# Side-chain choices in a minibinder for molybdopterin synthase

The target is the catalytic subunit of bacterial molybdopterin synthase.

Target sequence: MIALTADPIDFSSAYHYLQTDEAGAIDFFFGVVRNNTQKRDVQQLDYEAYGPMAVREMQKIADEACRRWNVLRYVIIHRTGVLRIGEMAVLIGVATPHRDAAFEATRYIIDTIKQTVPIWKKERFTDGEVWVNATP

Starting minibinder sequence: SAEEIARENAEAEARVHKQMVLFMRGNASREEVLGVFRELKEIEARYPNMTPDLKWFLSGTRIMAAQRMRELAREAAQ

Predicted starting complex, target first:
């Protein structure tokens, strides 16, 4: 399951989707919006994506993870739009028979998303400046 | 034709993506950034019928290149 969504990510549905009789491990990564330490008050992050390519690139990443590891099921959901501190920007879930593959596949997926998927974040400050940054 | 425009957009998309990836690692050289500016200009000239979303993607990539050039200028001044 791969999605870009403007809606809050539904962890409970993702967890139920990942459950199978063969899965002995389910690993999750949550990318969460945090305040940076650069003396400016970060109020919001705005996630923009080149949607058609972002979904295709995430699908390629998932397909490669399935080739490398015994992945039974996977979830990759990235949020778009304006998020506040503490909101979940990305959810990655991987279900495997044993834990090592779950850890390795999850790490591969998040690291590769940050390298190839056209999703940007803009930081919004109380003084009105807007910065464009590549990937979380 | 609609098929030609779709093929051209797929080609342009792949070329823009190749340039964008250079900035994901955070270590693009001055020569690489200058190459990105030239390539993005060439893509715009070659593919005049890009979709609005693809034009936005190209513009975002140009902004990343400009930000990297400013970083390089600051590093050189130290």
């Amino acid at each position: 399951m791969i999605a870009l969504t403007a809606d809050p990510i539904d962890f409970s549905s993702a967890y139920h989707y990942l459950q199978t009789d063969e899965a002995g491990a389910i690993d999750f990564f949550f990318g969460v919006v945090r305040n940076n330490t650069q003396k400016r008050d970060v109020q919001q992050l705005d996630y923009e994506a080149y949607g058609p390519m972002a979904v295709r690139e995430m699908q390629k990443i998932a397909d490669e993870a399935c080739r490398r590891w015994n992945v039974l099921r996977y979830v990759i959901i990235h949020r778009t739009g304006v998020l506040r501190i503490g909101e979940m920007a990305v959810l990655i879930g991987v279900a495997t028979p044993h834990r090592d593959a779950a850890f390795e596949a999850t790490r591969y997926i998040i690291d590769t998303i940050k390298q190839t998927v056209p999703i940007w974040k803009k930081e919004r400050f109380t003084d009105g400046e807007v910065w464009v940054n590549a990937t979380p | 034709s609609a098929e030609e425009i779709a093929r051209e957009n797929a080609e342009a998309e792949a070329r823009v993506h190749k340039q964008m990836v250079l900035f994901m690692r955070g270590n693009a050289s001055r020569e690489e950034v200058l190459g990105v500016f030239r390539e993005l200009k060439e893509i715009e000239a070659r593919y005049p019928n890009m979709t609005p979303d693809l034009k936005w993607f190209l513009s975002g990539t140009r902004i990343m290149a400009a930000q990297r050039m400013r970083e390089l200028a600051r590093e050189a001044a130290q």

All structures and outcomes here come from a structure prediction model, so real binding may differ.

## Step 1

Q: Phe57, on the binder's third helix, rests against the target's Tyr50, Met53, Pro118 and Trp120. What does Phe57→Thr do?

A: The mutation is predicted to weaken binding, so the starting design remains the parent sequence, on which the next variant is built. The model cannot place this variant on the target with confidence. A small, polar threonine probably leaves much of this hydrophobic patch uncovered.

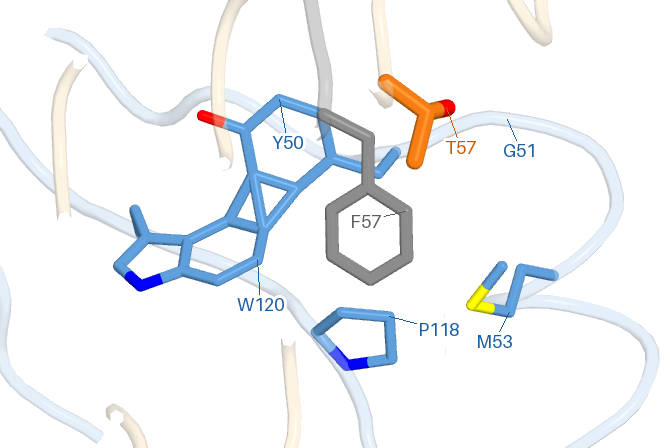
Binder Phe57→Thr, with the old side chain in gray, the new one in orange, and target Tyr50, Met53, Pro118 and Trp120 in blue. Each close-up shows one of several predicted models, with close polar atoms joined by dashes; the text counts only contacts that most of the models share.

## Step 2

Q: Leu54, on the same binder helix, only grazes the target's Tyr50. How does Leu54→Tyr fare?

A: It underperforms in silico, and leucine stays. No reliable binding mode emerges. The larger ring may be hard to fit beside Tyr50, though there are no contacts to confirm this.

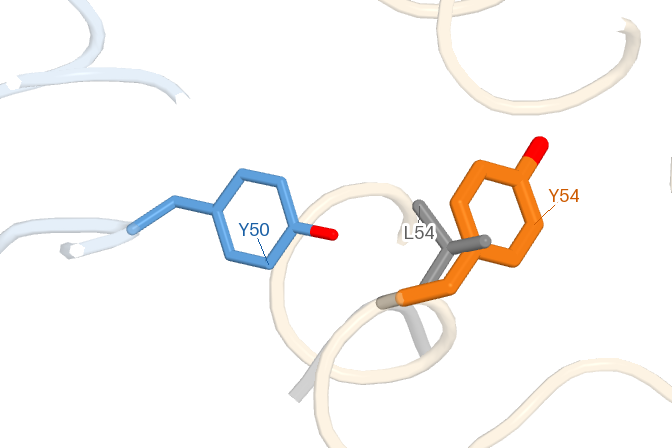
Binder Leu54→Tyr beside target Tyr50.

## Step 3

Q: Binder Phe57 covers the target patch around Tyr50 and Trp120, while Ile63, farther along the third helix, brushes target Val132. What follows from Phe57→Met together with Ile63→Met?

A: Predicted affinity is lower, and neither mutation is kept. The binder's placement becomes uncertain. A flexible methionine may be a poor substitute for the flat ring at position 57, but the two effects cannot be separated.

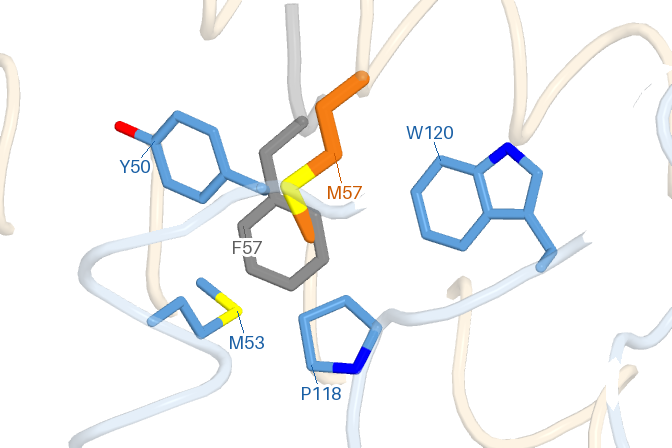
Binder Phe57→Met among target Tyr50, Met53, Pro118 and Trp120.

## Step 4

Q: Phe57→Ile puts a branched hydrocarbon where the binder's ring meets target Tyr50, Met53, Pro118 and Trp120. What is the result?

A: The modelled interface deteriorates, and the parent sequence keeps Phe57. There is no dependable complex to inspect. Since isoleucine falls short as threonine does, hydrophobicity alone seems insufficient, and the patch probably favors the reach and broad face of an aromatic ring.

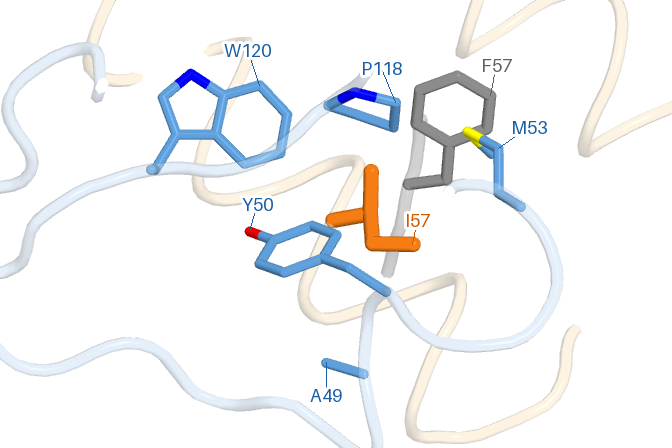
Binder Phe57→Ile with target Ala49, Tyr50, Met53, Pro118 and Trp120.

## Step 5

Q: His17, on the binder's first helix, touches target Met53 and Glu57 and forms a hydrogen bond to the backbone of Thr116. What happens with His17→Asn?

A: The mutation is predicted to be roughly neutral and is not carried forward. Asn17 keeps the Met53 contact and the hydrogen bond but loses Glu57. The binder shifts, so that its Met20 trades target Pro118 for Trp120, its Met24 reaches Val117, and its Phe57 leaves Met53. The amide apparently stands in for histidine's polar ring.

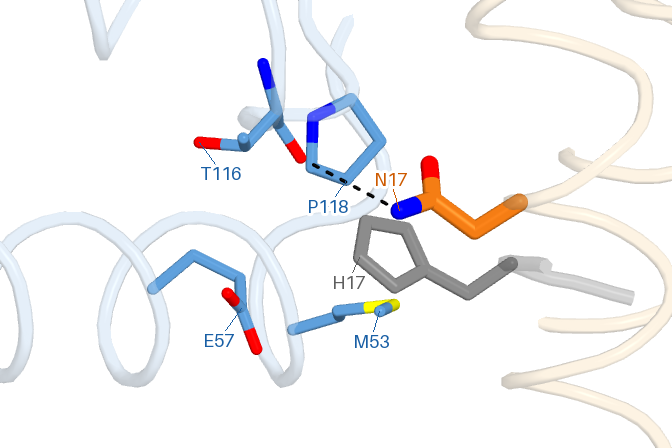
Binder His17→Asn near target Met53, Glu57, Thr116 and Pro118.

## Step 6

Q: Glu13, also on the binder's first helix, lies against target Tyr50 and Met53, with a hydrogen bond to Tyr50 and a salt bridge to Arg56. How does Glu13→Trp compare?

A: It is predicted to be deleterious, so Glu13 remains. The model finds no convincing arrangement for the pair. Tryptophan offers more surface but no negative charge, and it likely gives up the pairing with Arg56 while crowding the site.

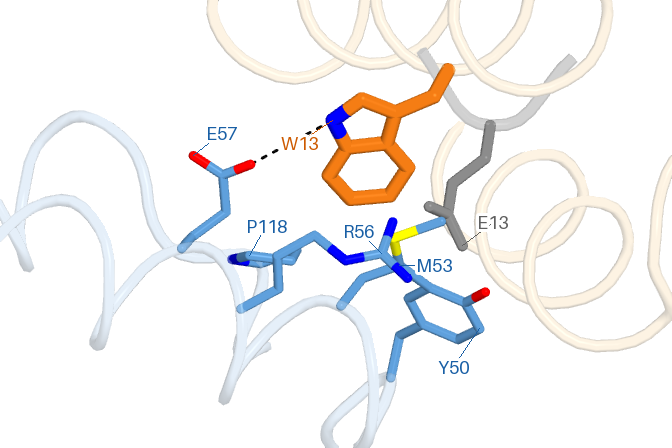
Binder Glu13→Trp with target Tyr50, Met53, Arg56 and their neighbors.

## Step 7

Q: Binder His17 reaches the backbone of target Thr116 while touching Met53 and Glu57. What should we expect from His17→Ser?

A: The variant underperforms in silico and is set aside. Its position on the target is unresolved. Serine can form hydrogen bonds, but it may be too short to span a gap that both histidine and asparagine bridge.

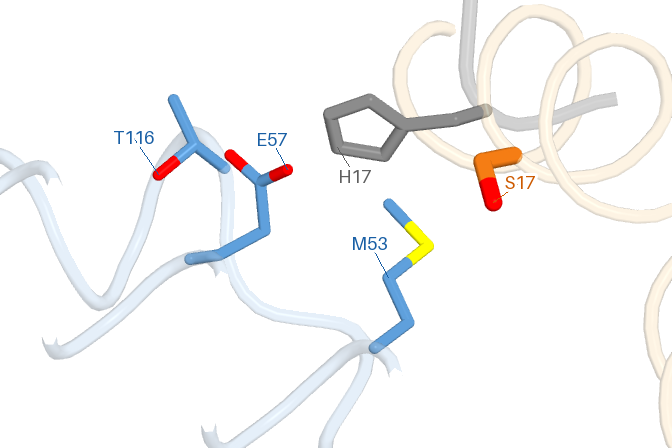
Binder His17→Ser facing target Met53, Glu57 and Thr116.

## Step 8

Q: Met20, on the binder's first helix, contacts target Pro118, and binder Ile63 lightly touches target Val132. What do Met20→Phe and Ile63→Glu do together?

A: Predicted affinity is much higher, and the double mutant becomes the parent sequence. Phe20 lies against both Pro118 and Trp120 of the target. Glu63 forms a salt bridge with target Lys122 and leans on Val132, although it also sits near the negative Glu48.

Elsewhere, binder Met24, Leu54 and Met64 gain contacts with Thr116, Tyr50 and Val132, respectively, while binder His17, Trp56 and Phe57 lose theirs with Glu57, Ala49 and Met53. Aromatic packing and the new charge pair could each help, and this step alone cannot divide the credit.

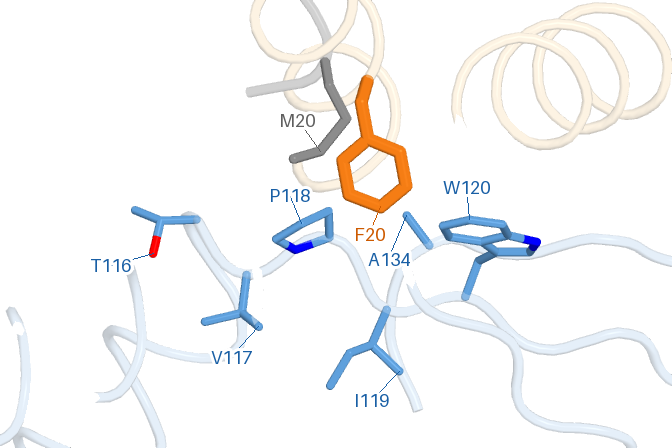
Binder Met20→Phe beside the target stretch from Thr116 to Trp120, along with Ala134.

## Step 9

Q: Binder Phe57 now touches target Tyr50, Pro118 and Trp120, and Arg74, near the end of the third helix, forms a salt bridge with target Glu129. What comes of Phe57→Ile plus Arg74→His?

A: The pair is predicted to weaken binding greatly, and both are dropped. No trustworthy bound structure results. Isoleucine at position 57 is unfavorable by itself in step 4, which makes it the likelier cause, while the share of His74 is unknown.

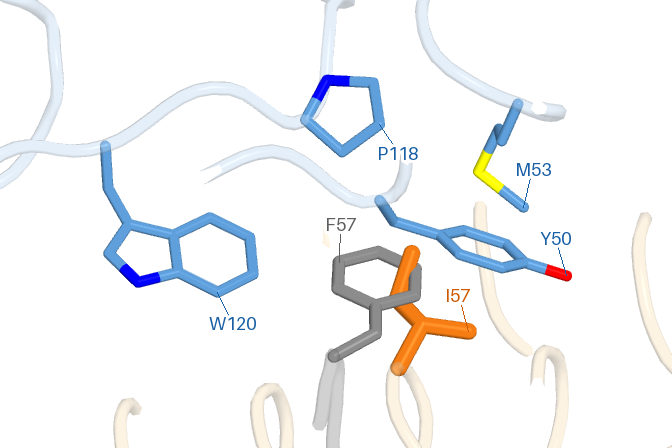
Binder Phe57→Ile against target Tyr50, Met53, Pro118 and Trp120.

## Step 10

Q: Met64, on the binder's third helix, stretches across target Trp120, Val132, Asn133 and Ala134. How does the interface respond to Met64→Asn?

A: The modelled interface deteriorates sharply, so methionine is retained. Asn64 forms a hydrogen bond to Trp120 but loses the packing. Among other shifts, binder Met24 leaves target Lys114 and Thr116, and binder Leu54 leaves Tyr50. The polar bond seems to be poor compensation for a long nonpolar side chain.

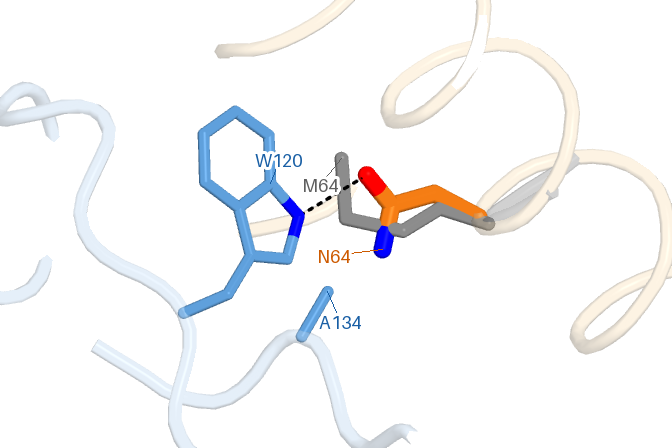
Binder Met64→Asn near target Trp120 and Ala134, with the old binder laid onto the new pose.

## Step 11

Q: Binder Glu13 still engages target Tyr50, Met53 and Arg56. What does Glu13→Trp do now that the parent sequence carries Phe20 and Glu63?

A: Predicted affinity is far lower, and the mutation is discarded. As in step 6, the binder cannot be placed reliably. The gains elsewhere apparently do not make glutamate's hydrogen bond and salt bridge dispensable, or make room for an indole ring.

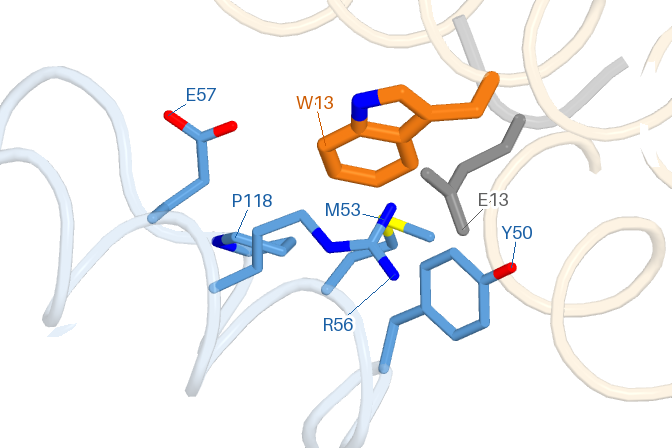
Binder Glu13→Trp alongside target Tyr50, Met53, Arg56, Glu57 and Pro118.

## Step 12

Q: Binder Arg74 pairs with the oppositely charged Glu129 of the target. What is the effect of reversing its charge with Arg74→Glu?

A: The variant outperforms the parent sequence in silico and takes its place. The salt bridge is gone, and Glu74 makes no lasting contact with the target, so the contacts do not explain the gain. We can infer only that this outlying charge pair is not needed.

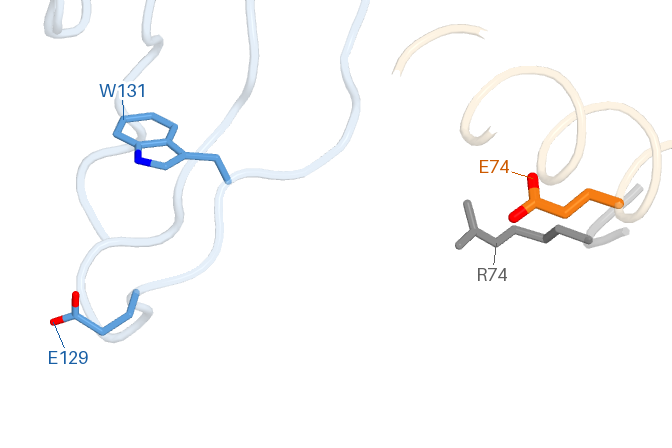
Binder Arg74→Glu with target Glu129 and Trp131.

## Step 13

Q: Binder Phe20 sits on target Pro118 and Trp120. What happens when Phe20→Met restores the starting residue, with Glu63 and Glu74 left in place?

A: The reversal is predicted to weaken binding, and Phe20 stays. Met20 touches Pro118 but not Trp120, and binder Met24 loses target Lys114. This isolates one half of step 8: phenylalanine contributes in its own right, probably because its ring spans both the proline and the tryptophan.

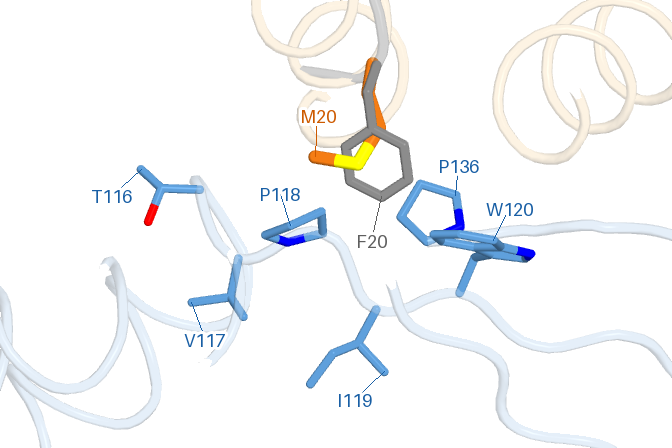
Binder Phe20→Met beside target Thr116 through Trp120, along with Pro136.

## Step 14

Q: In the current parent sequence, binder Met64 contacts target Trp120, Ala134, Thr135 and Pro136. How does Met64→His fare?

A: It underperforms in silico and is not adopted. His64 touches Trp120, Val132, Asn133 and Ala134, with a hydrogen bond to the Ala134 backbone, but leaves Thr135 and Pro136. Binder Gln67 gains a hydrogen bond to the Val132 backbone, while binder Trp56 loses its bond to Glu48. Taken with asparagine, histidine suggests that this site prefers flexible, nonpolar packing to added hydrogen bonds.

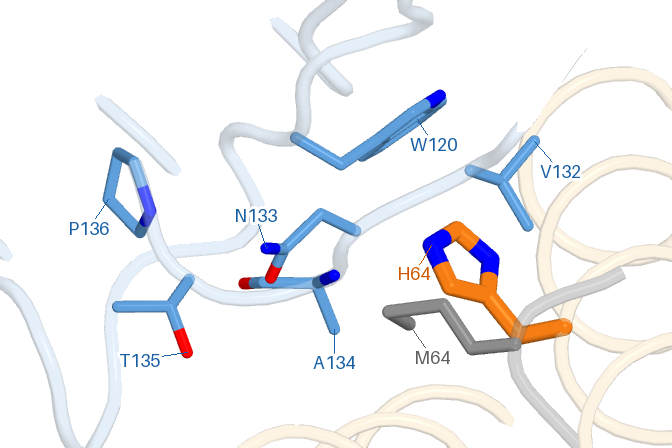
Binder Met64→His with target Trp120 and the stretch from Val132 to Pro136.

## Step 15

Q: Phe20→Val replaces the binder ring lying on target Pro118 and Trp120 with a compact hydrophobic group. What follows?

A: The mutation is predicted to be strongly deleterious, leaving the parent sequence unchanged. The model settles on no clear binding mode. Valine is shorter than either phenylalanine or methionine and probably struggles to reach the patch. Its branching near the backbone is also less suited to a helix.

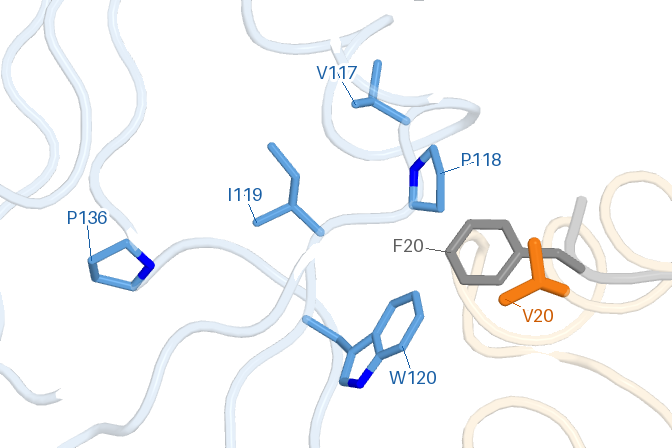
Binder Phe20→Val near target Val117, Pro118, Ile119, Trp120 and Pro136.

## Step 16

Q: Binder Glu13 bonds to target Tyr50 and Arg56, and binder Phe20 covers Pro118 and Trp120. What results from Glu13→Met combined with Phe20→Gly?

A: Predicted affinity is much lower, and both mutations are rejected. The complex is too uncertain for its contacts to be read. Methionine removes the charge facing Arg56, and glycine removes the ring altogether, so either or both could be responsible.

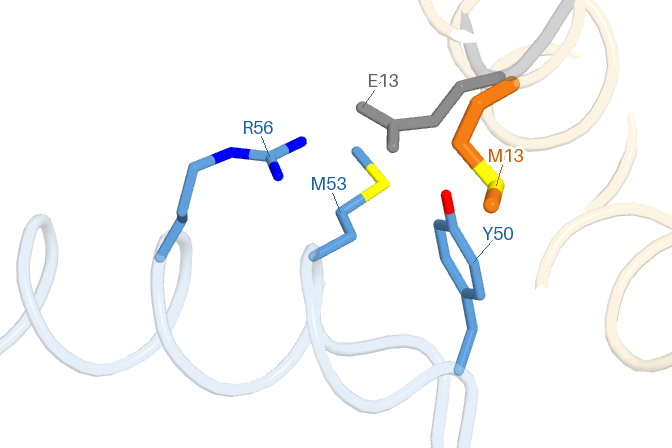
Binder Glu13→Met near target Tyr50, Met53 and Arg56, with the variant laid onto the earlier design's pose.

## Step 17

Q: Binder His17 touches target Met53 and forms a hydrogen bond to the Thr116 backbone. What does His17→Gln do?

A: The modelled interface deteriorates markedly, so histidine is kept. Gln17 still touches Met53, and binder Phe57 regains that residue too, but the bond to Thr116 disappears. Asparagine preserves this bond and is neutral in an earlier parent sequence, which suggests that the exact placement of the polar group matters. Glutamine may be too long, as serine may be too short.

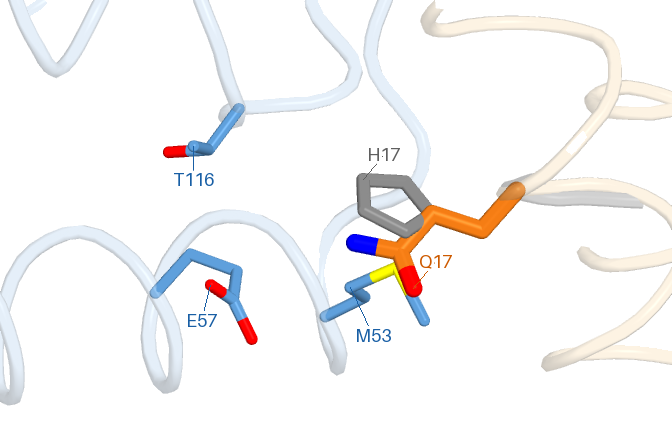
Binder His17→Gln with target Met53, Glu57 and Thr116.

## Step 18

Q: Binder Glu63 forms a salt bridge with target Lys122 while lying close to the like charge of Glu48. How does Glu63→Pro turn out?

A: It is predicted to weaken binding, and Glu63 remains. Pro63 contacts target Ala134, and the salt bridge is lost. Binder Phe20 and Asp53 pick up Pro136 and Pro52, respectively, while binder Trp56 loses its hydrogen bond to Glu48. The cost may come from the missing charge pair, from proline's tendency to disrupt a helix, or from both.

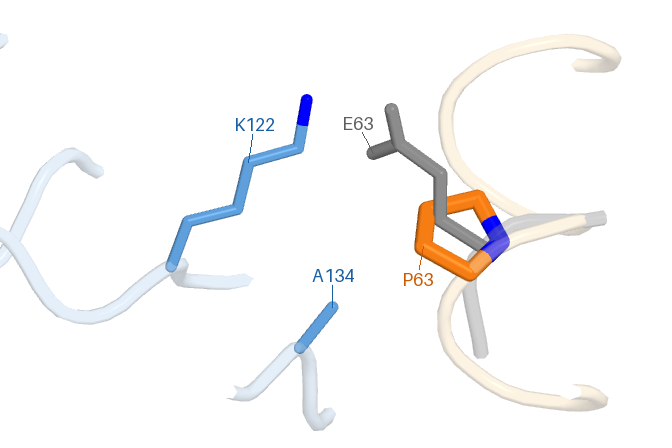
Binder Glu63→Pro near target Lys122 and Ala134.

## Step 19

Q: Trp56, on the binder's third helix, rests against target Glu48 and Trp120 and forms a hydrogen bond to Glu48. What is the effect of Trp56→Gly?

A: The mutation is predicted to be beneficial and joins the parent sequence. Gly56 makes only glancing contact with Trp120, and no new interaction accounts for the gain. Perhaps the bulky indole hinders the seating of the helix, but that remains a conjecture.

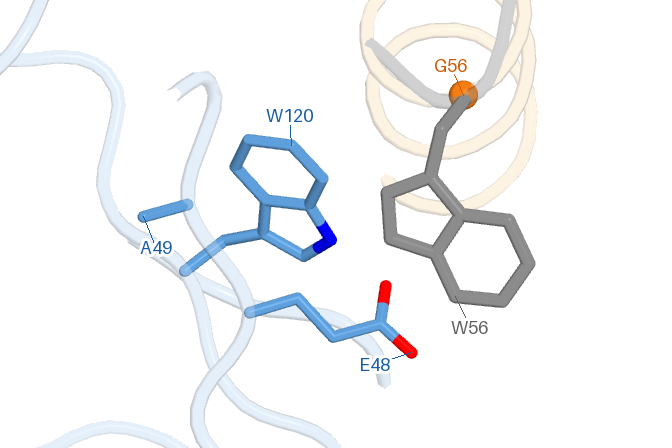
Binder Trp56→Gly beside target Glu48, Ala49 and Trp120.

## What the target wants from a binder

The best design of the series carries Met20→Phe, Trp56→Gly, Ile63→Glu and Arg74→Glu. It far outperforms the starting design in silico, and its interface is predicted with confidence.

Final sequence: SAEEIARENAEAEARVHKQFVLFMRGNASREEVLGVFRELKEIEARYPNMTPDLKGFLSGTREMAAQRMRELAEEAAQ

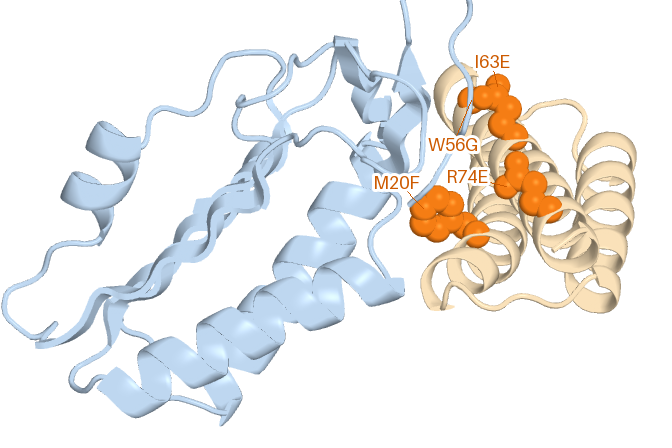
The whole final complex, with the target in pale blue, the binder in pale orange, and side chains that differ from the start as orange spheres.

The predictions favor a hydrophobic center built around the target's Pro118 and Trp120. Binder Phe20 and Phe57 both cover these residues, with Phe57 also reaching Tyr50, and the nonaromatic replacements tried at either position fare worse. Binder position 64 favors methionine over asparagine or histidine, likely because it spreads nonpolar contact from Trp120 to the target's C-terminal loop. In the final model, binder Phe23, Met24 and Gln67 also meet that loop, Met24 touches Lys114 through Thr116, and Asp53 and Leu54 rest on Tyr50.

Around this center, the predictions favor well-placed polar groups on the binder. Glu13 engages target Tyr50 and Arg56, and histidine at position 17 reaches the Thr116 backbone, as asparagine also can. Glu63 pairs with target Lys122, although its separate benefit is less certain.

The modelled results argue against tryptophan at binder position 13, serine or glutamine at 17, tyrosine at 54 and proline at 63. They also prefer glycine to tryptophan at 56 and glutamate to arginine at 74, so bonds to the target's Glu48 and Glu129 appear expendable in a binder that keeps its aromatic center and the polar contacts beside it.